# Mutating a minibinder against a PadR family regulator

The target is a PadR family transcriptional regulator from the Bacteroidota/Chlorobiota group.

Target sequence: MDLLYVRSRPTILNYNPMLSKRLISAALRPLILSLLADGPKYGFQITYSAKILADNQVNWSNSKLYPLLHKLEHEGLVEAFWRPSKSGPDRKYYRLTSDGFGALETEKSEWREVQRIFSLLWDGSADSILVDHLAKS

Starting binder sequence: SPLTPERRQAIIESLRSLLRQIEKEDDDPENSMQQLARDFIAELEEEEDEEEDEELIELLKIGAEQIREQYAKYPAIKEKAEALLRLLDQ

A model of the two together, with the target as the first chain:
Amino acid sequence: MDLLYVRSRPTILNYNPMLSKRLISAALRPLILSLLADGPKYGFQITYSAKILADNQVNWSNSKLYPLLHKLEHEGLVEAFWRPSKSGPDRKYYRLTSDGFGALETEKSEWREVQRIFSLLWDGSADSILVDHLAKS
Amino acid sequence: SPLTPERRQAIIESLRSLLRQIEKEDDDPENSMQQLARDFIAELEEEEDEEEDEELIELLKIGAEQIREQYAKYPAIKEKAEALLRLLDQ
Repeated sequence: MDLLYVRSRPTILNYNPMLSKRLISAALRPLILSLLADGPKYGFQITYSAKILADNQVNWSNSKLYPLLHKLEHEGLVEAFWRPSKSGPDRKYYRLTSDGFGALETEKSEWREVQRIFSLLWDGSADSILVDHLAKS
Repeated sequence: SPLTPERRQAIIESLRSLLRQIEKEDDDPENSMQQLARDFIAELEEEEDEEEDEELIELLKIGAEQIREQYAKYPAIKEKAEALLRLLDQ
């Protein structure tokens, strides 16, 4: 009989929430830099990898991704080169520059710090930290 | 300037003309520029907040410049990308 109550919670285990447009926008820059970290890619490889990693639950819009690639190139964080194609125009590949790897490490550090702060709040540790701090002031 | 319904429709038609030309001359399913054009058309066909229109036009300009660069050796595609850029500069 008690086993029937366990079934009342399975929806959370199968739920893969859609990211908001705001959060998607904020994540695009570290996403592109991260996807280029293991070698050069052309545009389809970048967008396809992003869709696979999101388990197709998030649509990383090409209308945002390609202009950001252009901006990163202009900033000197990414460089492009062309490779021949058998039957069409050359493909434009992108890779990180040395500055691009530096920018990626900064992005990782910032996102890890945000994660650390929210983990404290969501696992209940922040209350004891804040009480101790306020007691000393 | 605001993205009026008339200007929005003109941009969509220019993007569709550009997309058809790319499909005719570079029919590759991994073609990033076809996908870019399709995504812009989809965004323009959604009802959007006017506050986002300036950003969308800027993204369109950058995207059209990327298509023009990709197809610099394809005169018909390049001409359509340049026509889109002129429309976006109005």

Nobody has measured binding here; every structure and outcome comes from a prediction model.

## Trial 1: Glu43 to Lys

The starting design is our first incumbent. Its Glu43, on helix 2, hydrogen-bonds to the target's Ser61 and Ser63. The Lys variant, it turns out, is predicted to bind far worse, and the model cannot place it reliably. Lysine cannot accept hydrogen bonds from those hydroxyls, and probably brings positive charge too near the target's Lys64.

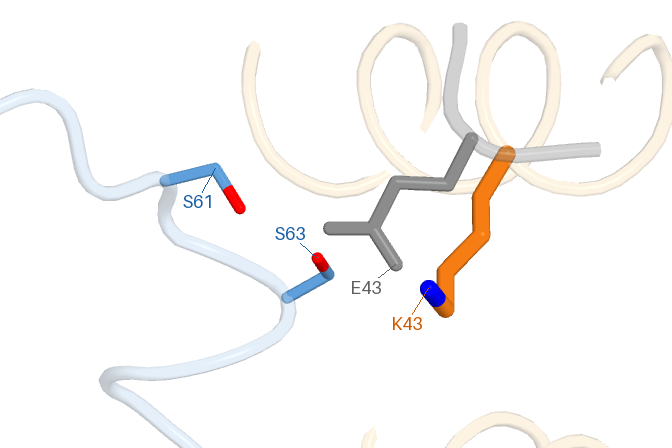
Glu43 to Lys beside the target's Ser61 and Ser63, with the old side chain gray, the new one orange and target residues blue. Dashes in these pictures mark polar contacts in a single prediction; the discussion ignores those that don't recur across predictions.

## Trial 2: Glu30 to Tyr

The binder's loop residue Glu30 hydrogen-bonds to the target's Tyr42, rests against Phe44 and forms a salt bridge with Arg91. Carrying Tyr, the binder is predicted to attach much less firmly. No dependable pose emerges, perhaps because a neutral ring cannot replace that charge pairing.

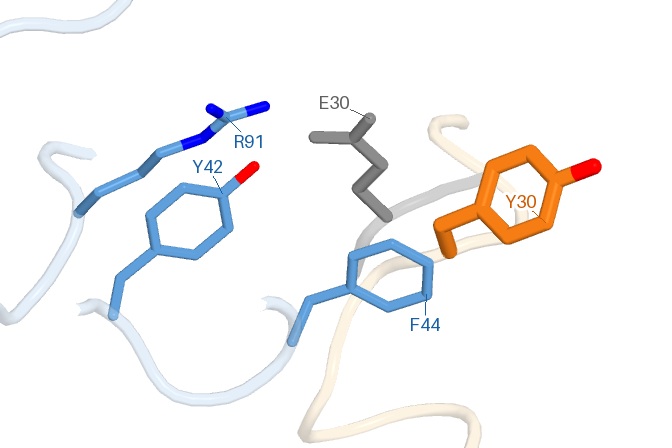
Glu30 to Tyr, overlaid on the earlier pose, with the target's Tyr42, Phe44 and Arg91.

## Trial 3: Asp26 to Ala

Asp26, in the same binder loop, leans on the target's Pro89. The modelled complex with Ala is likely far looser than the incumbent's, and its geometry is uncertain. One lost contact hardly explains that; the aspartate may also shape its own loop.

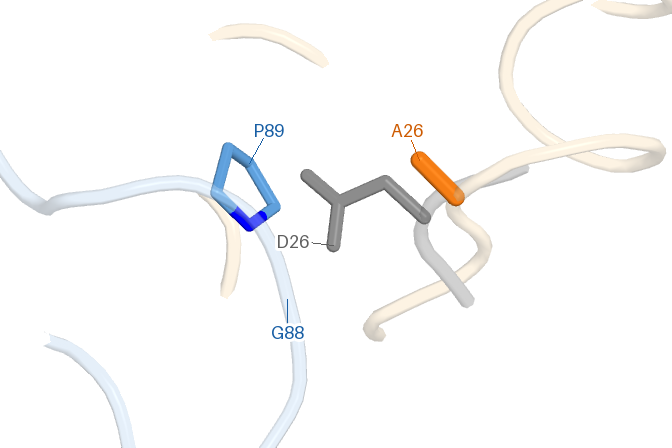
Asp26 to Ala near the target's Gly88 and Pro89.

## Trial 4: Asp26 to Lys

The same binder aspartate, next to the target's Pro89, now becomes long and positive. Lys is expected to weaken binding sharply, with no trustworthy placement. Since both a small and a long replacement fare badly, I suspect aspartate's particular charge or shape matters.

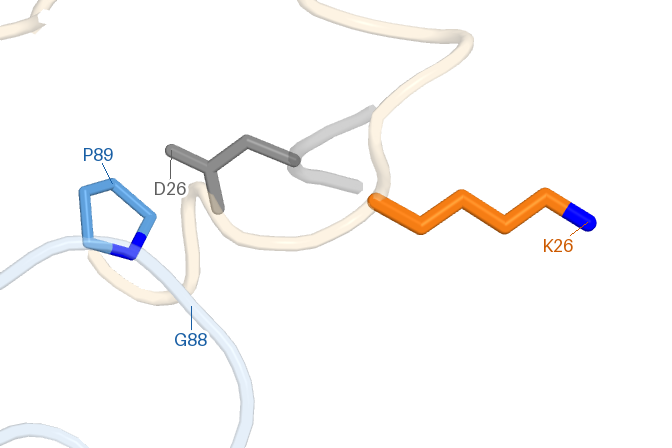
Asp26 to Lys, overlaid on the earlier pose, with the target's Gly88 and Pro89.

## Trial 5: Tyr74 to Asn

Tyr74, in the loop after the binder's helix 3, also lies against the target's Pro89. The predicted call for Asn is reduced binding, and the pose becomes unreliable. Aromatic rings stack well on proline, and a small amide probably covers too little of it.

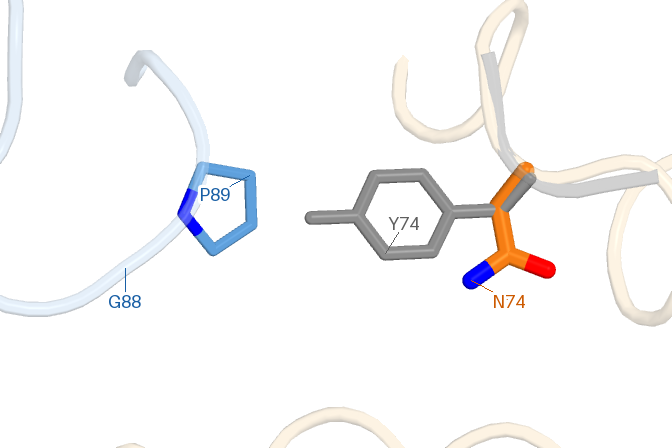
Tyr74 to Asn beside the target's Gly88 and Pro89.

## Trial 6: Gln70 to Met

Gln70, on the binder's helix 3, hydrogen-bonds to the backbone of the target's Asp90. With Met in place, the binder is predicted to hold about as before. Methionine settles against the target's Trp82 and Pro89, while the binder's Ser32 picks up the target's Gly43. Nonpolar contact seems to offset the lost bond, and the incumbent stays.

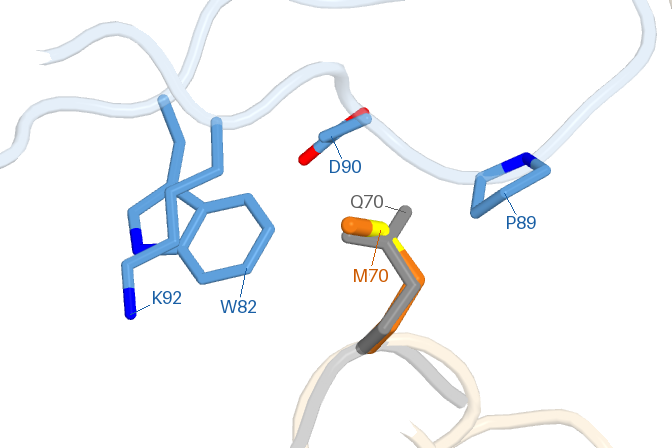
Gln70 to Met among the target's Trp82, Pro89, Asp90 and Lys92.

## Trial 7: Asp39 to Tyr, Glu46 to Gln and Gln70 to Ile

The binder's Asp39, on helix 2, hydrogen-bonds to both the backbone and side chain of the target's Asn62. Its loop residue Glu46 pairs with the target's Lys21, and Gln70 bonds to the target's Asp90 backbone. This variant comes out with far worse predicted binding and no settled pose. Three polar links are disturbed together, so I cannot single one out.

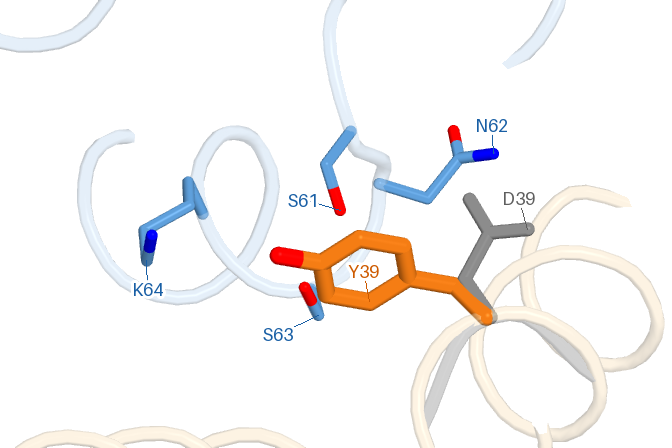
Asp39 to Tyr, overlaid on the earlier pose, with the target's Ser61, Asn62, Ser63 and Lys64.

## Trial 8: Tyr71 to Ala

Tyr71, on the binder's helix 3, is another ring touching the target's Pro89. Carrying Ala, the binder is expected to attach far less firmly. Its position is unresolved, plausibly because a methyl group leaves the proline exposed.

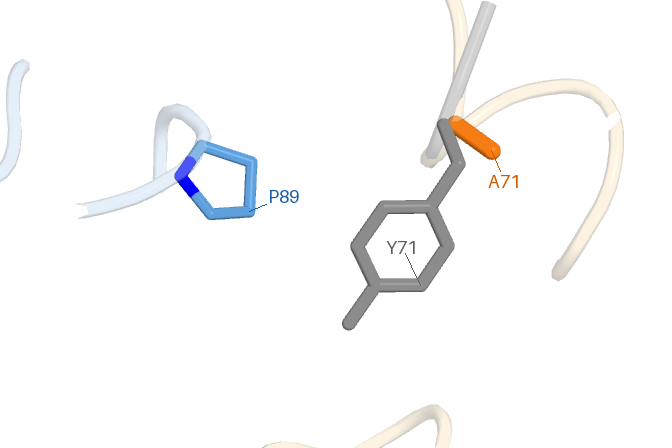
Tyr71 to Ala next to the target's Pro89.

## Trial 9: Gln35 to Glu, Phe40 to Thr and Glu43 to Asp

All three sit on the binder's helix 2: Gln35 grazes the target's Asn62, Phe40 covers Ser63, and Glu43 bonds to Ser61 and Ser63. The modelled complex is likely looser than the incumbent's, and its arrangement is unclear. The lost ring, the shorter acid or the added charge could each contribute.

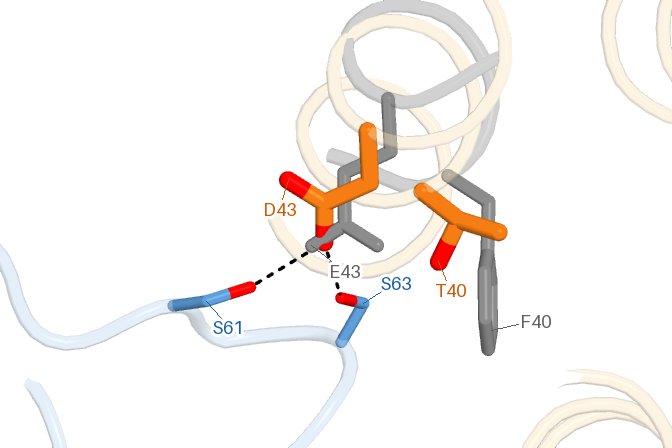
Glu43 to Asp and Phe40 to Thr near the target's Ser61 and Ser63.

## Trial 10: Leu36 to Glu

Leu36, on the binder's helix 2, nestles against the target's Asn62 and Tyr66. Glu is expected to weaken binding greatly. No credible pose results, presumably because burying a carboxylate against the tyrosine ring is costly.

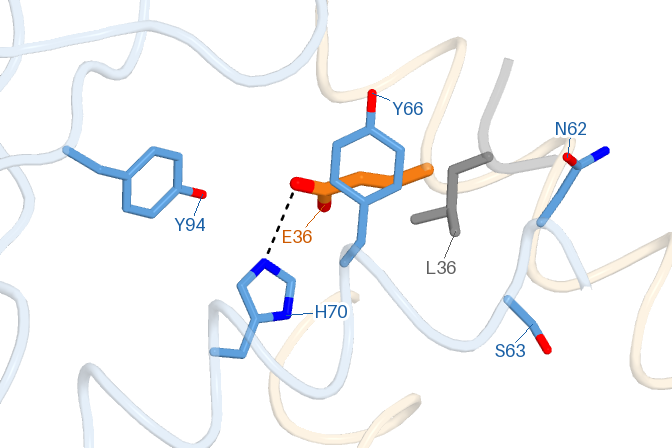
Leu36 to Glu with the target's Asn62, Ser63, Tyr66, His70 and Tyr94.

## Trial 11: Asp39 to Thr

Here the binder's Asp39, hydrogen-bonded to the target's Asn62, changes alone. The prediction for Thr is much reduced binding, without a reliable placement. A neutral, branched side chain probably cannot reproduce the carboxylate's bond to the target backbone.

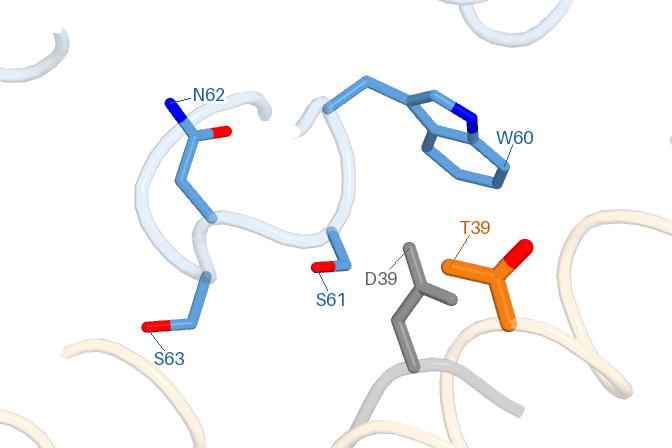
Asp39 to Thr beside the target's Trp60, Ser61, Asn62 and Ser63.

## Trial 12: Gln66 to Leu

The binder's Gln66, on helix 3, touches the target's Tyr66 and hydrogen-bonds to its backbone. With Leu installed, the binder is predicted to hold far more tightly. Leucine gives up the bond but contacts both Tyr66 and His70 of the target. This aromatic patch apparently prefers nonpolar cover to a partly buried amide. The variant becomes the incumbent.

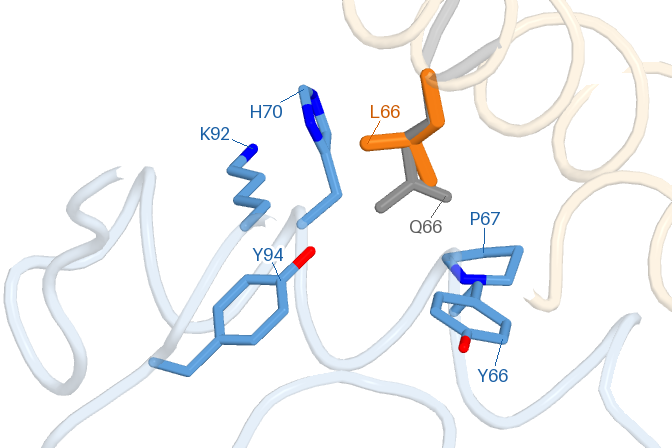
Gln66 to Leu with the target's Tyr66, Pro67, His70, Lys92 and Tyr94.

## Trial 13: Tyr71 to Arg

We return to the binder's Tyr71, against the target's Pro89. The Arg variant is predicted to bind far worse, and the model cannot position it with any certainty. Together with the alanine result, this suggests the proline needs a ring, and bulk alone will not do.

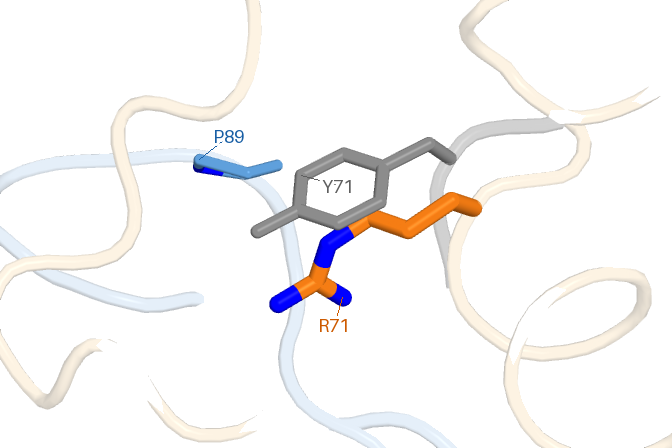
Tyr71 to Arg next to the target's Pro89.

## Trial 14: Glu43 to Pro, Ile62 to Ala and Glu65 to Gln

In the incumbent, Glu43 bonds to the target's Ser61 and Ser63 and also pairs with Lys64. On the binder's helix 3, Ile62 contacts the target's Pro67 and His70, and Glu65 brushes His70. Carrying all three mutations, the binder is expected to attach much less firmly, with no clear pose. Proline may distort helix 2 and alanine may leave a gap, but the effects cannot be separated.

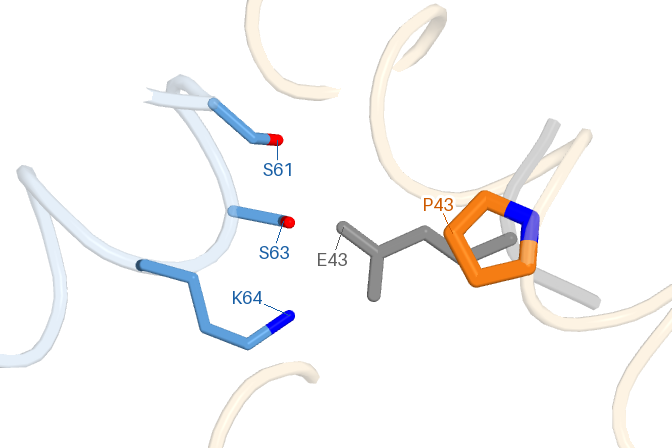
Glu43 to Pro, overlaid on the earlier pose, with the target's Ser61, Ser63 and Lys64.

## Trial 15: Asp27 to Ala, Ser32 to Asp and Lys73 to Arg

The binder's loop residues Asp27 and Lys73 make no lasting target contact, while Ser32, on helix 2, touches and hydrogen-bonds to the target's Tyr66. The modelled complex is likely tighter than the incumbent's.

Ala27 stays clear of the target. Asp32 lies against the target's Phe44 and Tyr66 and bonds to Thr47 and Tyr66, and Arg73 forms a salt bridge with the target's Asp90. Elsewhere, the binder's Leu36 reaches Ser63, while its Asp39 loses a bond to Asn62, Glu43 its bond to Ser61, and Leu66 its contact with His70. The new polar links plausibly outweigh these losses, though no single mutation can take the credit. All three enter the incumbent.

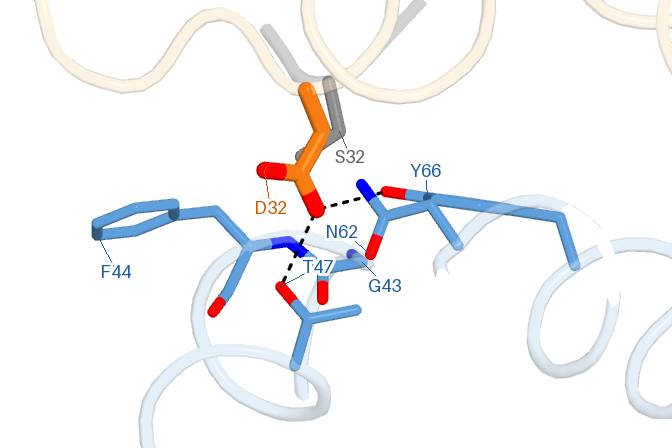
Ser32 to Asp among the target's Gly43, Phe44, Thr47, Asn62 and Tyr66.

## Trial 16: Gln70 to Arg

The binder's Gln70 now rests on the target's Trp82 and Pro89 while bonding to the Asp90 backbone. Arg is expected to weaken binding severely, leaving the pose undetermined. Neutral methionine was tolerated earlier, so the trouble may be extra bulk, or positive charge near the target's Arg91 and Lys92.

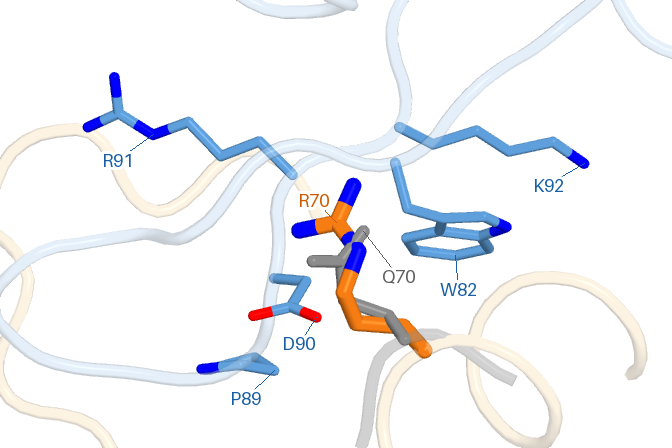
Gln70 to Arg with the target's Trp82, Pro89, Asp90, Arg91 and Lys92.

## Trial 17: Leu59 to Asn

Leu59, on the binder's helix 3, contacts the target's Lys64 and Pro67. The predicted call for Asn is enhanced binding. Asparagine touches only Pro67, the binder's Leu36 leaves the target's Ser63, and Gln70 drops its bond to the target's Asp90. These losses do not explain the gain; perhaps a small polar residue suits the spot beside Lys64. This variant becomes the incumbent.

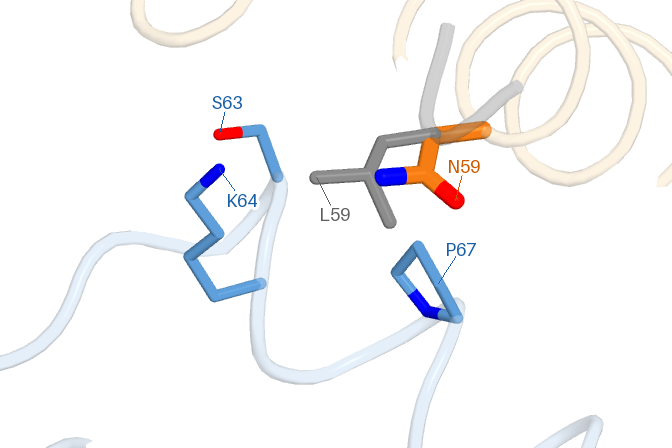
Leu59 to Asn near the target's Ser63, Lys64 and Pro67.

## Trial 18: Leu36 to Tyr

The binder's Leu36 still sits against the target's Asn62 and Tyr66. With Tyr there, the binder is predicted to hold more loosely. The ring keeps both contacts and adds Ser63, so the contacts alone do not account for the drop. It may crowd a site sized for leucine, and the incumbent stays.

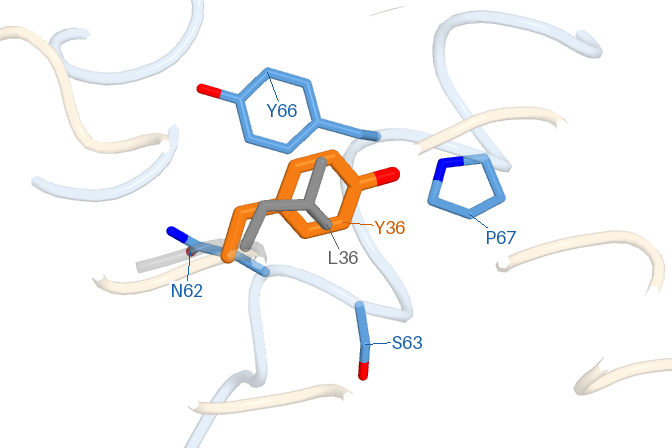
Leu36 to Tyr with the target's Asn62, Ser63, Tyr66 and Pro67.

## What this target wants

The best design is the incumbent from trial 17, carrying Asp27 to Ala, Ser32 to Asp, Leu59 to Asn, Gln66 to Leu and Lys73 to Arg. It is predicted to bind far better than the start, with a confidently modelled interface.

Final binder sequence: SPLTPERRQAIIESLRSLLRQIEKEDADPENDMQQLARDFIAELEEEEDEEEDEELIENLKIGAELIREQYARYPAIKEKAEALLRLLDQ

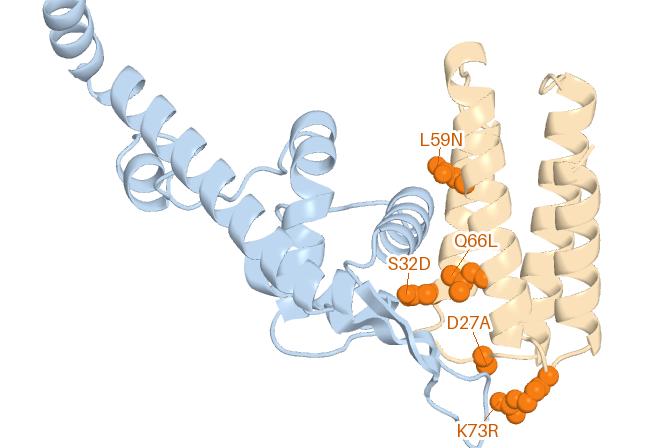
The final complex, with the target pale blue, the binder pale orange and the side chains that differ from the start as orange spheres.

The predictions favor nonpolar cover for the target's Tyr66, with leucine at binder positions 36 and 66. Around the target's Pro89, they favor the binder's tyrosines at 71 and 74, aspartate at 26, and a neutral glutamine or methionine at 70.

They also favor well-placed acids on the binder: Glu30 facing the target's Tyr42 and Arg91, Asp39 at the Asn62 backbone, and Glu43 at Ser63 and Lys64. The binder's Asp32 and Arg73 add polar links, though their benefit is seen only jointly with Ala27. Binder position 59 does better with asparagine than leucine.

On this evidence, avoid positive charge at binder positions 26, 43, 70 and 71, an acid or a large ring at 36, and mutations that strip away the acids at 26, 30 and 39 or the rings around the target's Pro89.